# Minibinder swaps against a Strongyloidea phospholipase A2 domain-containing protein

The binder covers a largely helical surface of this phospholipase A2 domain-containing protein from Strongyloidea, where aromatic and aliphatic side chains are bordered by polar and charged ones. The 75-residue minibinder meets it with its second and third helices and the loop between them.

Target sequence: MFYNNKLLKFFLLAALSLIPKSSSRLICGIDVFTGTIMEMHIKFDCRKRLGAHRKCCTAHGVCYKLKMPWKECDKKYCECVHEIAEKVRGKCKNHAKNFCKIVKDNGRFVYHLLQKG

Starting binder: QTLAEKVQELAKKLGFSEEQQMKVKIMGQLIDNYMEPSDDDDDDDGGGTEEERQEMRNQQVAIVLAYIEIVVANQ

Here is the predicted structure of the unmutated complex.
Amino acid sequence: MFYNNKLLKFFLLAALSLIPKSSSRLICGIDVFTGTIMEMHIKFDCRKRLGAHRKCCTAHGVCYKLKMPWKECDKKYCECVHEIAEKVRGKCKNHAKNFCKIVKDNGRFVYHLLQKG
Amino acid sequence: QTLAEKVQELAKKLGFSEEQQMKVKIMGQLIDNYMEPSDDDDDDDGGGTEEERQEMRNQQVAIVLAYIEIVVANQ
């Protein structure tokens, strides 16, 4: 049950604004919400690899923004996270594999939708 | 029915755009896919207790709900 509280709503909006302030470095070419969920997994299970993941995500988002072929963007993203996966074990390794799968499964749709306009 | 499917259905009923529906679907997929058990020991890069992991998952769901509320408020 959610409290419809002005103070709670204000804190939620302020927190979202501060955390994703003018930065998309947490975003894997999608948005701050999906990027935040991904980073929570990385910080919890893969904290030493946070910087490497951010580089993979930033390169992927730039690839889409530059209108490069989406298949090549997704391929390079998956190569990037695969290199991380080769250096780690357990859930950290599984996260890298899952991120690649999610990007590949949704990349065509995301790319074309974001290119409209 | 997966979380991704549930939130996508809800978003569709609430009149979300295709982009907004895709975003909630992806958020759900990110949460759904990390429920798989690990094959290996999980002691390489940390990790917390099962209680801490459940709290993380609760916070992730709260992020999905916050997004939905923001979209509804701006319709």
């Amino acid at each position: 049950m959610f409290y419809n509280n002005k103070l709670l709503k204000f804190f939620l909006l302020a927190a979202l604004s501060l955390i994703p302030k003018s930065s998309s470095r947490l975003i894997c070419g999608i948005d701050v919400f999906t990027g935040t969920i991904m980073e929570m997994h990385i910080k919890f299970d893969c904290r030493k690899r946070l910087g490497a993941h951010r580089k993979c995500c930033t390169a992927h988002g730039v690839c889409y923004k530059l209108k490069m072929p989406w298949k090549e963007c997704d391929k390079k993203y998956c190569e990037c996270v695969h290199e991380i996966a080769e250096k780690v074990r357990g859930k950290c390794k599984n996260h890298a594999k899952n991120f690649c799968k999610i990007v590949k499964d949704n990349g065509r749709f995301v790319y074309h939708l974001l290119q409209k306009g | 029915q997966t979380l991704a499917e549930k939130v996508q259905e809800l978003a569709k009923k609430l009149g979300f755009s295709e982009e907004q529906q895709m975003k909630v679907k992806i958020m759900g997929q990110l949460i759904d896919n990390y429920m798989e058990p690990s094959d290996d020991d999980d002691d390489d890069d940390g990790g917390g207790t099962e209680e801490e992991r459940q709290e993380m998952r609760n916070q992730q769901v709260a992020i999905v709900l916050a997004y939905i509320e923001i979209v509804v408020a701006n319709q």

All structures and effects on binding are computed, not measured. Swaps are made in the binder, and each design is compared with the baseline, the best design up to that point.

## S38->D and G47->M

Together, S38->D and G47->M leave predicted binding about the same, and neither is kept. Both loop positions only graze the target before and after, 38 near its G90 and N94 and 47 near its F44, so there is probably little to lose.

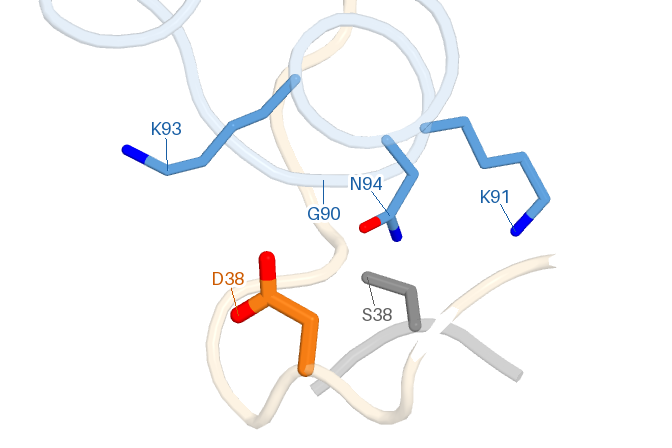
S38->D beside target G90, K91 and N94, with the old side chain gray, the new one orange and target residues blue. The close-ups each come from a single predicted structure, whose polar contacts are dashed; the text goes by what most predictions agree on, which may be fewer bonds.

## E52->D and I70->F

The design with E52->D and I70->F comes out behind in the prediction and is dropped. In helix 3, the shorter D52 still rests on target F44, but F70 loses the contact isoleucine makes with target F33. That loss is the likelier cause.

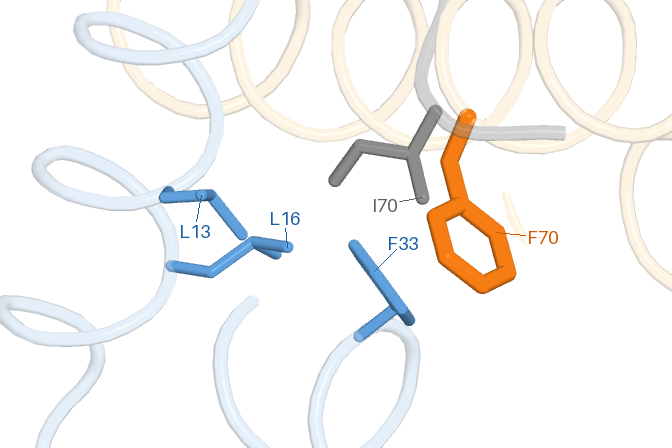
I70->F with target L13, L16 and F33.

## G47->M and I70->V

Pairing G47->M with I70->V is predicted to weaken binding, so the baseline stands. Valine, one carbon shorter than isoleucine, no longer holds target F33, and binder D45 leaves target C46. Since G47->M appeared earlier without a net cost, suspicion falls on position 70.

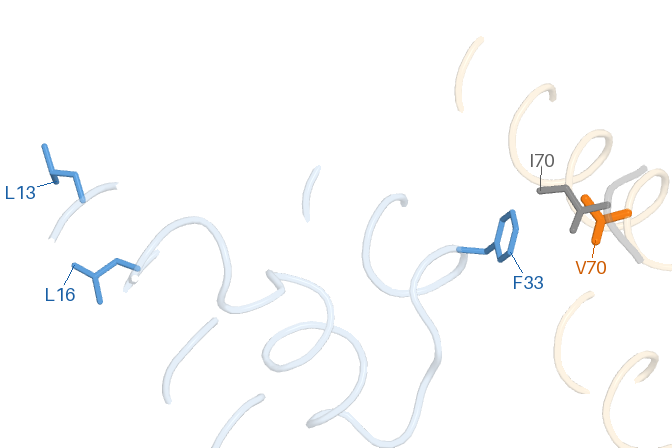
I70->V with target L13, L16 and F33.

## P37->L and D45->N

P37->L and D45->N are predicted to be tolerated, without gain, and are not retained. In the loop, L37 finds target N94, while N45 gives up the aspartate's contacts with target C46 and K48. Binder Q60 also loses its hydrogen bond to the backbone of target I37, suggesting that this bond is dispensable.

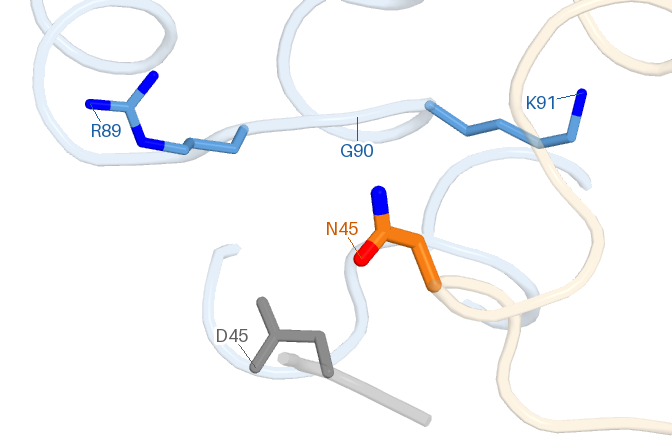
D45->N with target R89, G90 and K91, the old binder superimposed on the new pose.

## E18->L, S38->T and M56->L

With E18->L, S38->T and M56->L, the prediction hardly moves and the baseline is unchanged. L18 in helix 2 settles against target F109, and T38 meets target G90 and hydrogen-bonds to K91. In helix 3, L56 keeps target M40 and F44 but loses H41. Gains and losses may cancel.

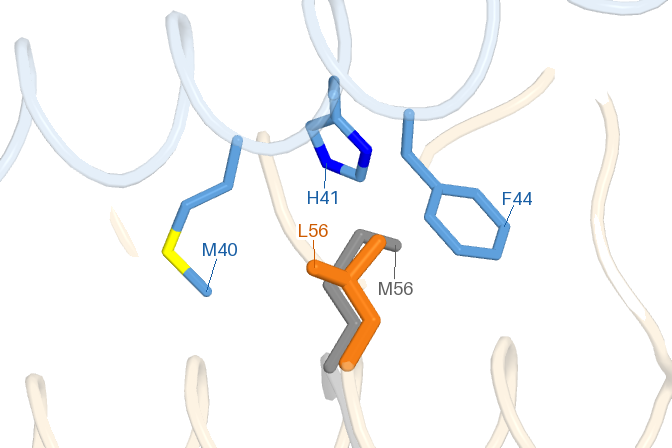
M56->L with target M40, H41 and F44.

## K23->F, Y34->E and I70->S

K23->F, Y34->E and I70->S give a poorer predicted binder, which is set aside. In helix 2, F23 trades a salt bridge to target D31 for packing against target I30, D31 and L113. E34 lies closer against target H41 than the tyrosine does, but brings negative charge near target D45. The small, polar S70 loses target F33. Any of these could contribute.

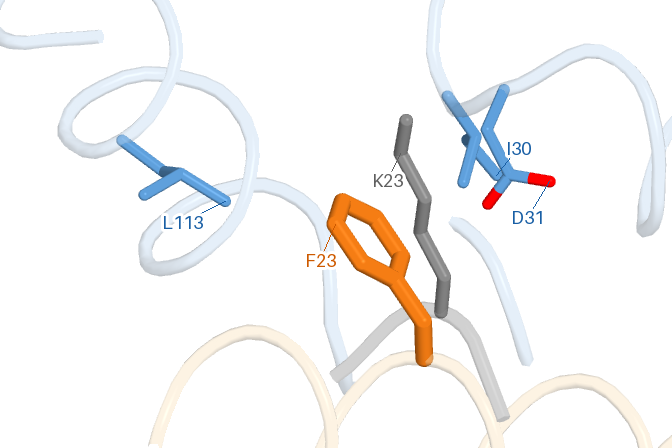
K23->F with target I30, D31 and L113.

## Y34->Q, R53->H and V64->K

Combining Y34->Q, R53->H and V64->K is predicted to be severely damaging, and none is kept. No reliable binding arrangement emerges, so the new contacts are unknown. In the baseline, R53 of helix 3 lies on target F44 and forms a salt bridge with target D45, which the shorter, mostly neutral histidine is unlikely to reproduce. Binder Y34 and V64 only brush target H41 and I37, respectively, but their swaps cannot be excluded as causes.

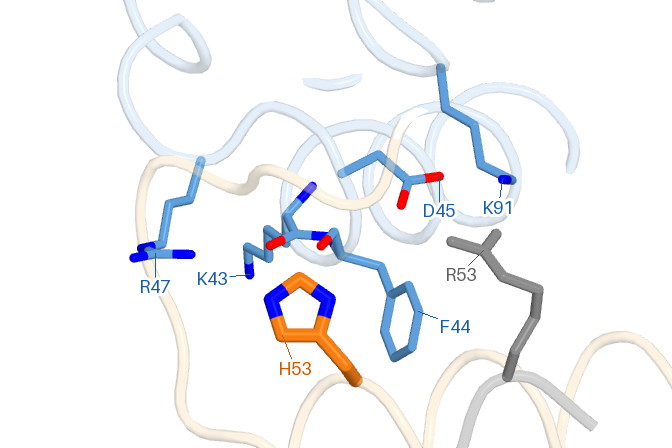
R53->H with target F44, D45 and K91, the variant superimposed on the earlier design's pose.

## D45->F and I70->D

D45->F with I70->D is predicted to bind more weakly and is discarded. F45 loses the loop's contacts with target C46 and K48, although a similar loss was tolerated with asparagine. D70 leaves target F33 and merely skims L13, consistent with a charged side chain suiting this nonpolar patch poorly.

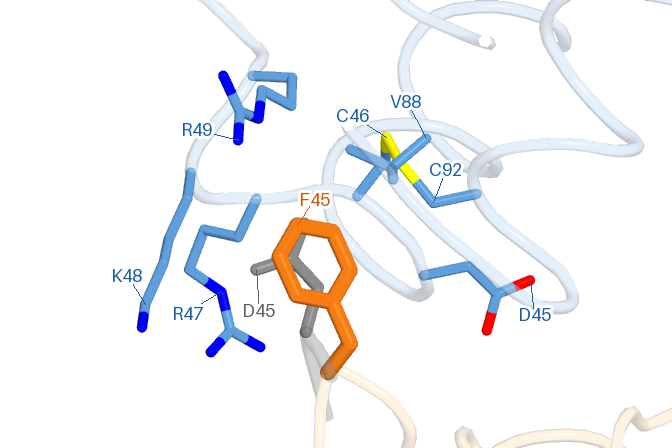
D45->F with target D45, C46 and K48.

## Q60->M and I63->V

Q60->M and I63->V come out ahead in the prediction, and both enter the baseline. In helix 3, M60 gives up glutamine's hydrogen bonds to target I37 and H41 and lies against target I37, M40 and H41. V63 keeps target F33 and I37 while releasing T36. Binder Y34 also gains contact with target F44. A flexible, nonpolar side chain plausibly suits the mostly hydrophobic surroundings of position 60, but neither swap is tested alone.

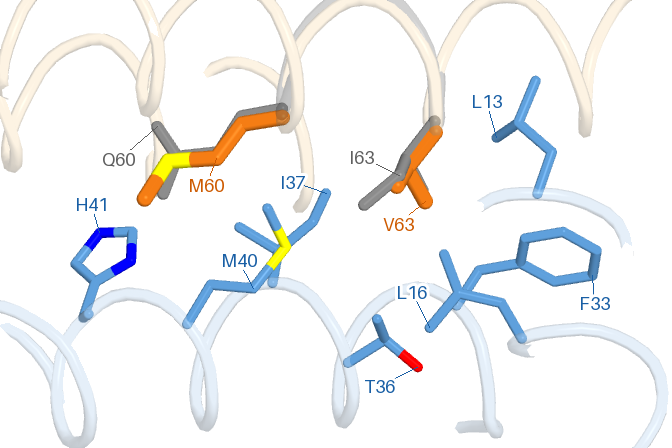
I63->V and Q60->M with target F33, T36, I37, M40 and H41.

## R53->E and Y67->L

R53->E and Y67->L are predicted to weaken binding greatly and go no further. In helix 3, L67 still touches target F33, as tyrosine does. E53 forms a salt bridge with target K91, but loses arginine's packing on target F44 and its bridge to target D45. The bridge from binder K23 to target D31 also disappears. The charge reversal is the likelier cause, with the new ion pair apparently a poor substitute.

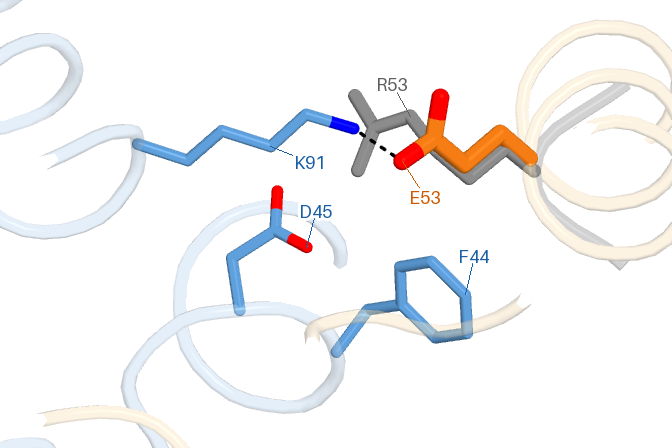
R53->E with target F44, D45 and K91.

## Q29->H, L30->Y and Y34->H

The design carrying Q29->H, L30->Y and Y34->H falls far behind in the prediction and is dropped, with no dependable placement on the target. All three swaps lie in helix 2. In the baseline, Q29 hydrogen-bonds to target N106, L30 nestles among target I37, M38, F99 and I102, and Y34 rests on target H41 and F44. Tyrosine may be too bulky and polar for the leucine's site, though the effects cannot be separated.

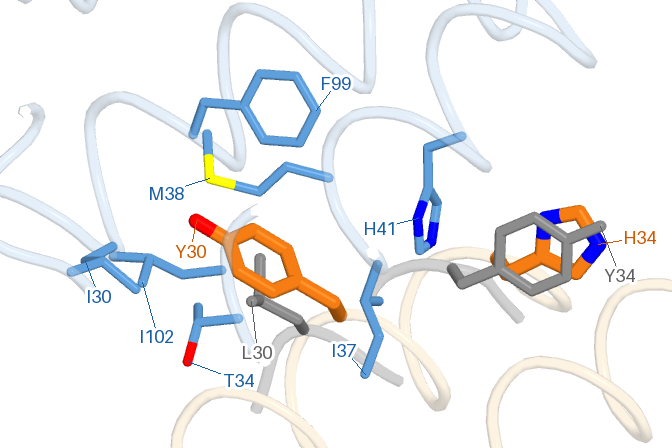
L30->Y and Y34->H with target I37, M38, H41, F99 and I102.

## E18->A, Y34->F and S38->A

E18->A, Y34->F and S38->A are predicted to strengthen binding, and all are carried into the baseline. Their contacts scarcely change: A18 grazes target F109, F34 stays on target H41 and F44, and A38 stays on target G90 and K91. Binder D42 even loses its interactions with target K91. The contacts do not explain the gain, although shedding polar groups might lower the cost of excluding water.

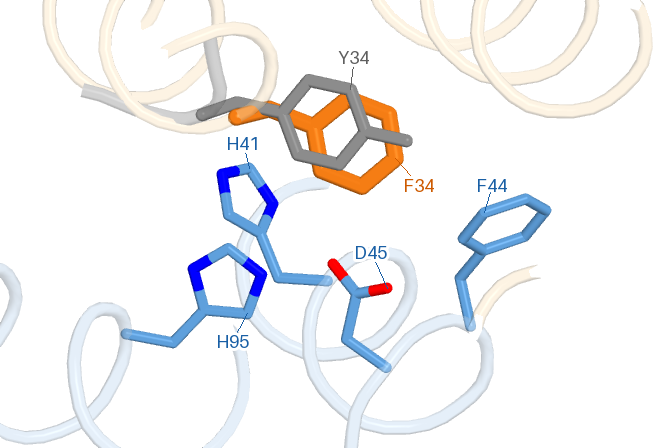
Y34->F with target H41, F44, D45 and H95.

## A18->K, M60->L and A62->M

A18->K, M60->L and A62->M are predicted to be neutral overall and are not adopted. K18 stays peripheral, and M62 in helix 3 reaches further onto target A15. L60 keeps methionine's contacts with target I37, M40 and H41, suggesting that either nonpolar side chain can serve there.

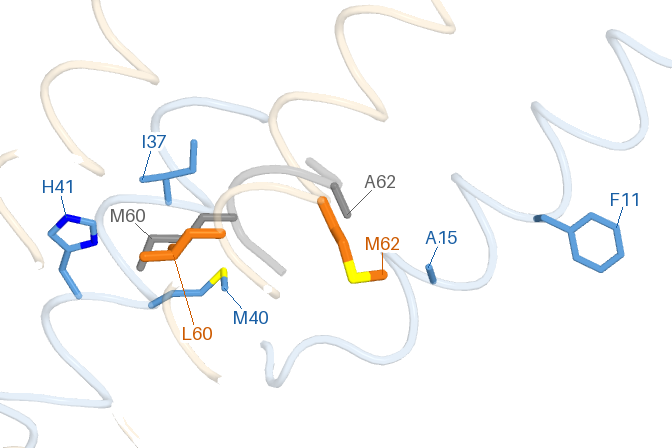
M60->L and A62->M with target A15, I37, M40 and H41.

## A18->H, K23->F and I26->L

A18->H, K23->F and I26->L yield a poorer predicted binder, leaving the baseline in place. H18 makes no lasting contact, while L26 in helix 2 adds target I102 to its contact with N106. F23 touches target D31 and F109 but cannot form lysine's salt bridge, and the extra packing seems not to compensate.

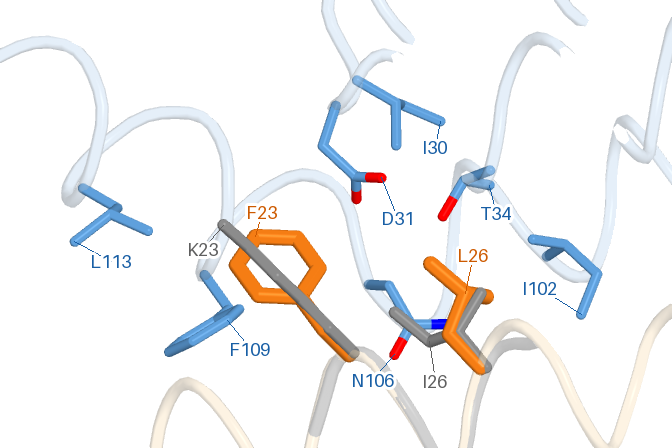
K23->F and I26->L with target D31, I102, N106 and F109, the old binder superimposed on the new pose.

## M22->N, K23->H and A62->W

With M22->N, K23->H and A62->W, the design is predicted to bind more weakly and is not kept. N22 in helix 2 hydrogen-bonds to target N106 but loses methionine's contact with F109. H23 replaces the salt bridge with hydrogen bonds to target D31 and T34, and W62 reaches target F11. The lost charge pair and the lost nonpolar contact are both plausible causes.

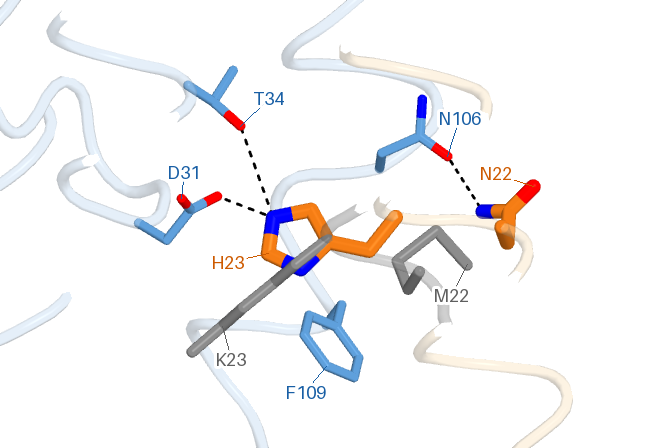
K23->H and M22->N with target D31, T34, N106 and F109.

## G47->Y and A62->Y

G47->Y and A62->Y make no appreciable difference to the prediction, and the baseline remains. Like the small residues they replace, both tyrosines only skim the target, Y47 at its F44 and D45 and Y62 at its L18. Their bulk probably stays mostly outside the interface.

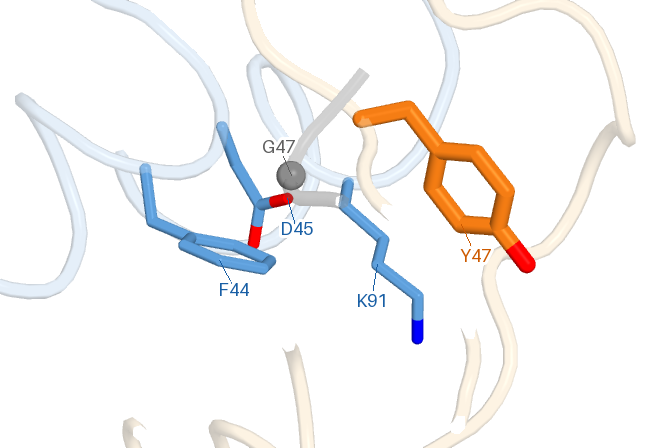
G47->Y with target F44, D45 and K91.

## E19->L, I26->V and N33->H

The helix 2 swaps E19->L, I26->V and N33->H come out level in the prediction and are not carried forward. L19 adds target F109 to its contact with L113, and V26 retains target N106. H33 extends from target N98 to N94 and H95, hydrogen-bonding to the latter. The contacts do not show why these additions bring no benefit.

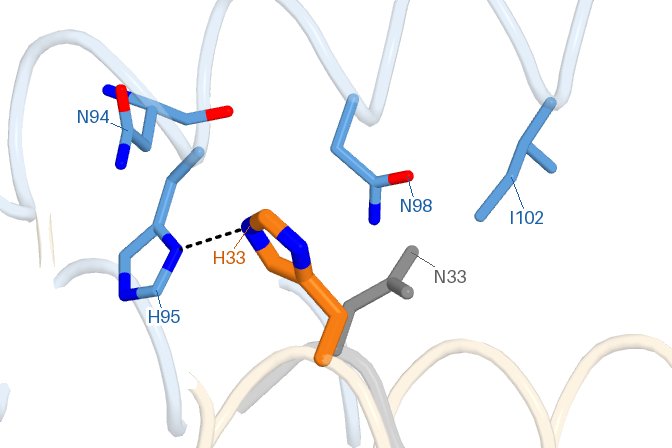
N33->H with target N94, H95 and N98.

## D40->E and M56->L

D40->E and M56->L are predicted to be tolerated but no better, so neither is kept. In the loop, E40 preserves the salt bridge to target R89 and the hydrogen bond to the backbone of target G90. L56 preserves contact with target M40 and F44. Both swaps conserve their chemistry, which fits the result.

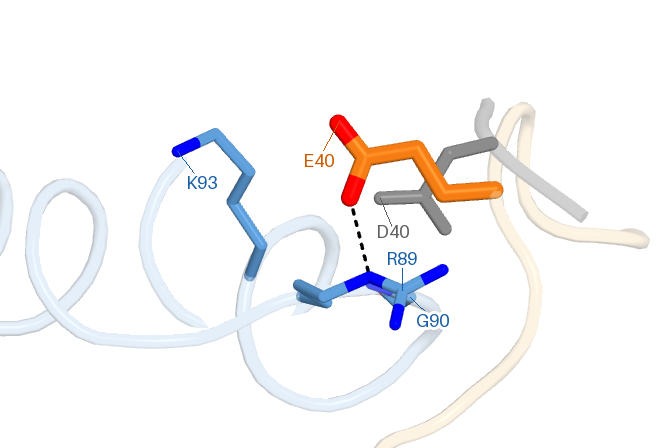
D40->E with target R89, G90 and K93.

## The final design and what the target favors

The best design carries E18->A, Y34->F, S38->A, Q60->M and I63->V. It is predicted to bind much more tightly than the starting binder, with a confidently modelled interface.

Final binder: QTLAEKVQELAKKLGFSAEQQMKVKIMGQLIDNFMEPADDDDDDDGGGTEEERQEMRNQMVAVVLAYIEIVVANQ

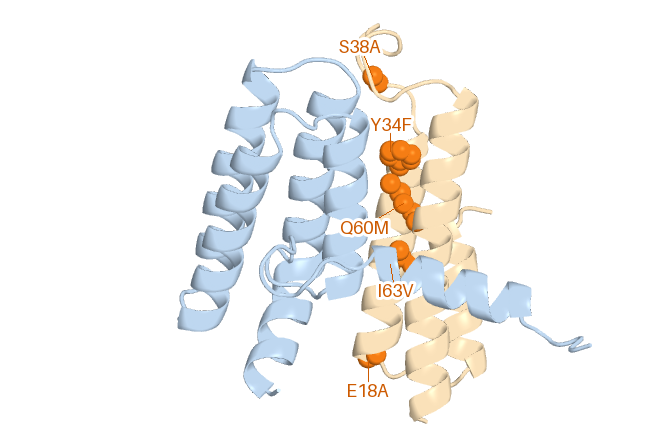
The final complex, with the target pale blue, the binder pale orange and side chains that differ from the start as orange spheres.

The predictions favor a nonpolar center. Binder L30 sits among target I37, M38, F99 and I102, and binder M27, V63 and I70 cover target F33. Methionine or leucine serves at binder positions 56 and 60, over target M40 and its neighbors. At binder position 34, an aromatic ring against target H41 and F44 is favored, with phenylalanine in the best design.

Beside this center, the predictions favor positive charge at binder K23 and R53, paired with target D31 and D45, respectively. Aspartate or glutamate at binder position 40 can pair with target R89. Binder positions 18, 38, 47 and 62 accept varied side chains, but added bulk there brings no predicted gain.

The changes to avoid are replacing binder K23, R53 or I70 and putting glutamate, glutamine or histidine at position 34, since every design that does so comes out behind in the prediction. Binder L30 and M22 also merit caution. Because the swaps come in groups, these preferences are inferences, firmest where they recur across designs.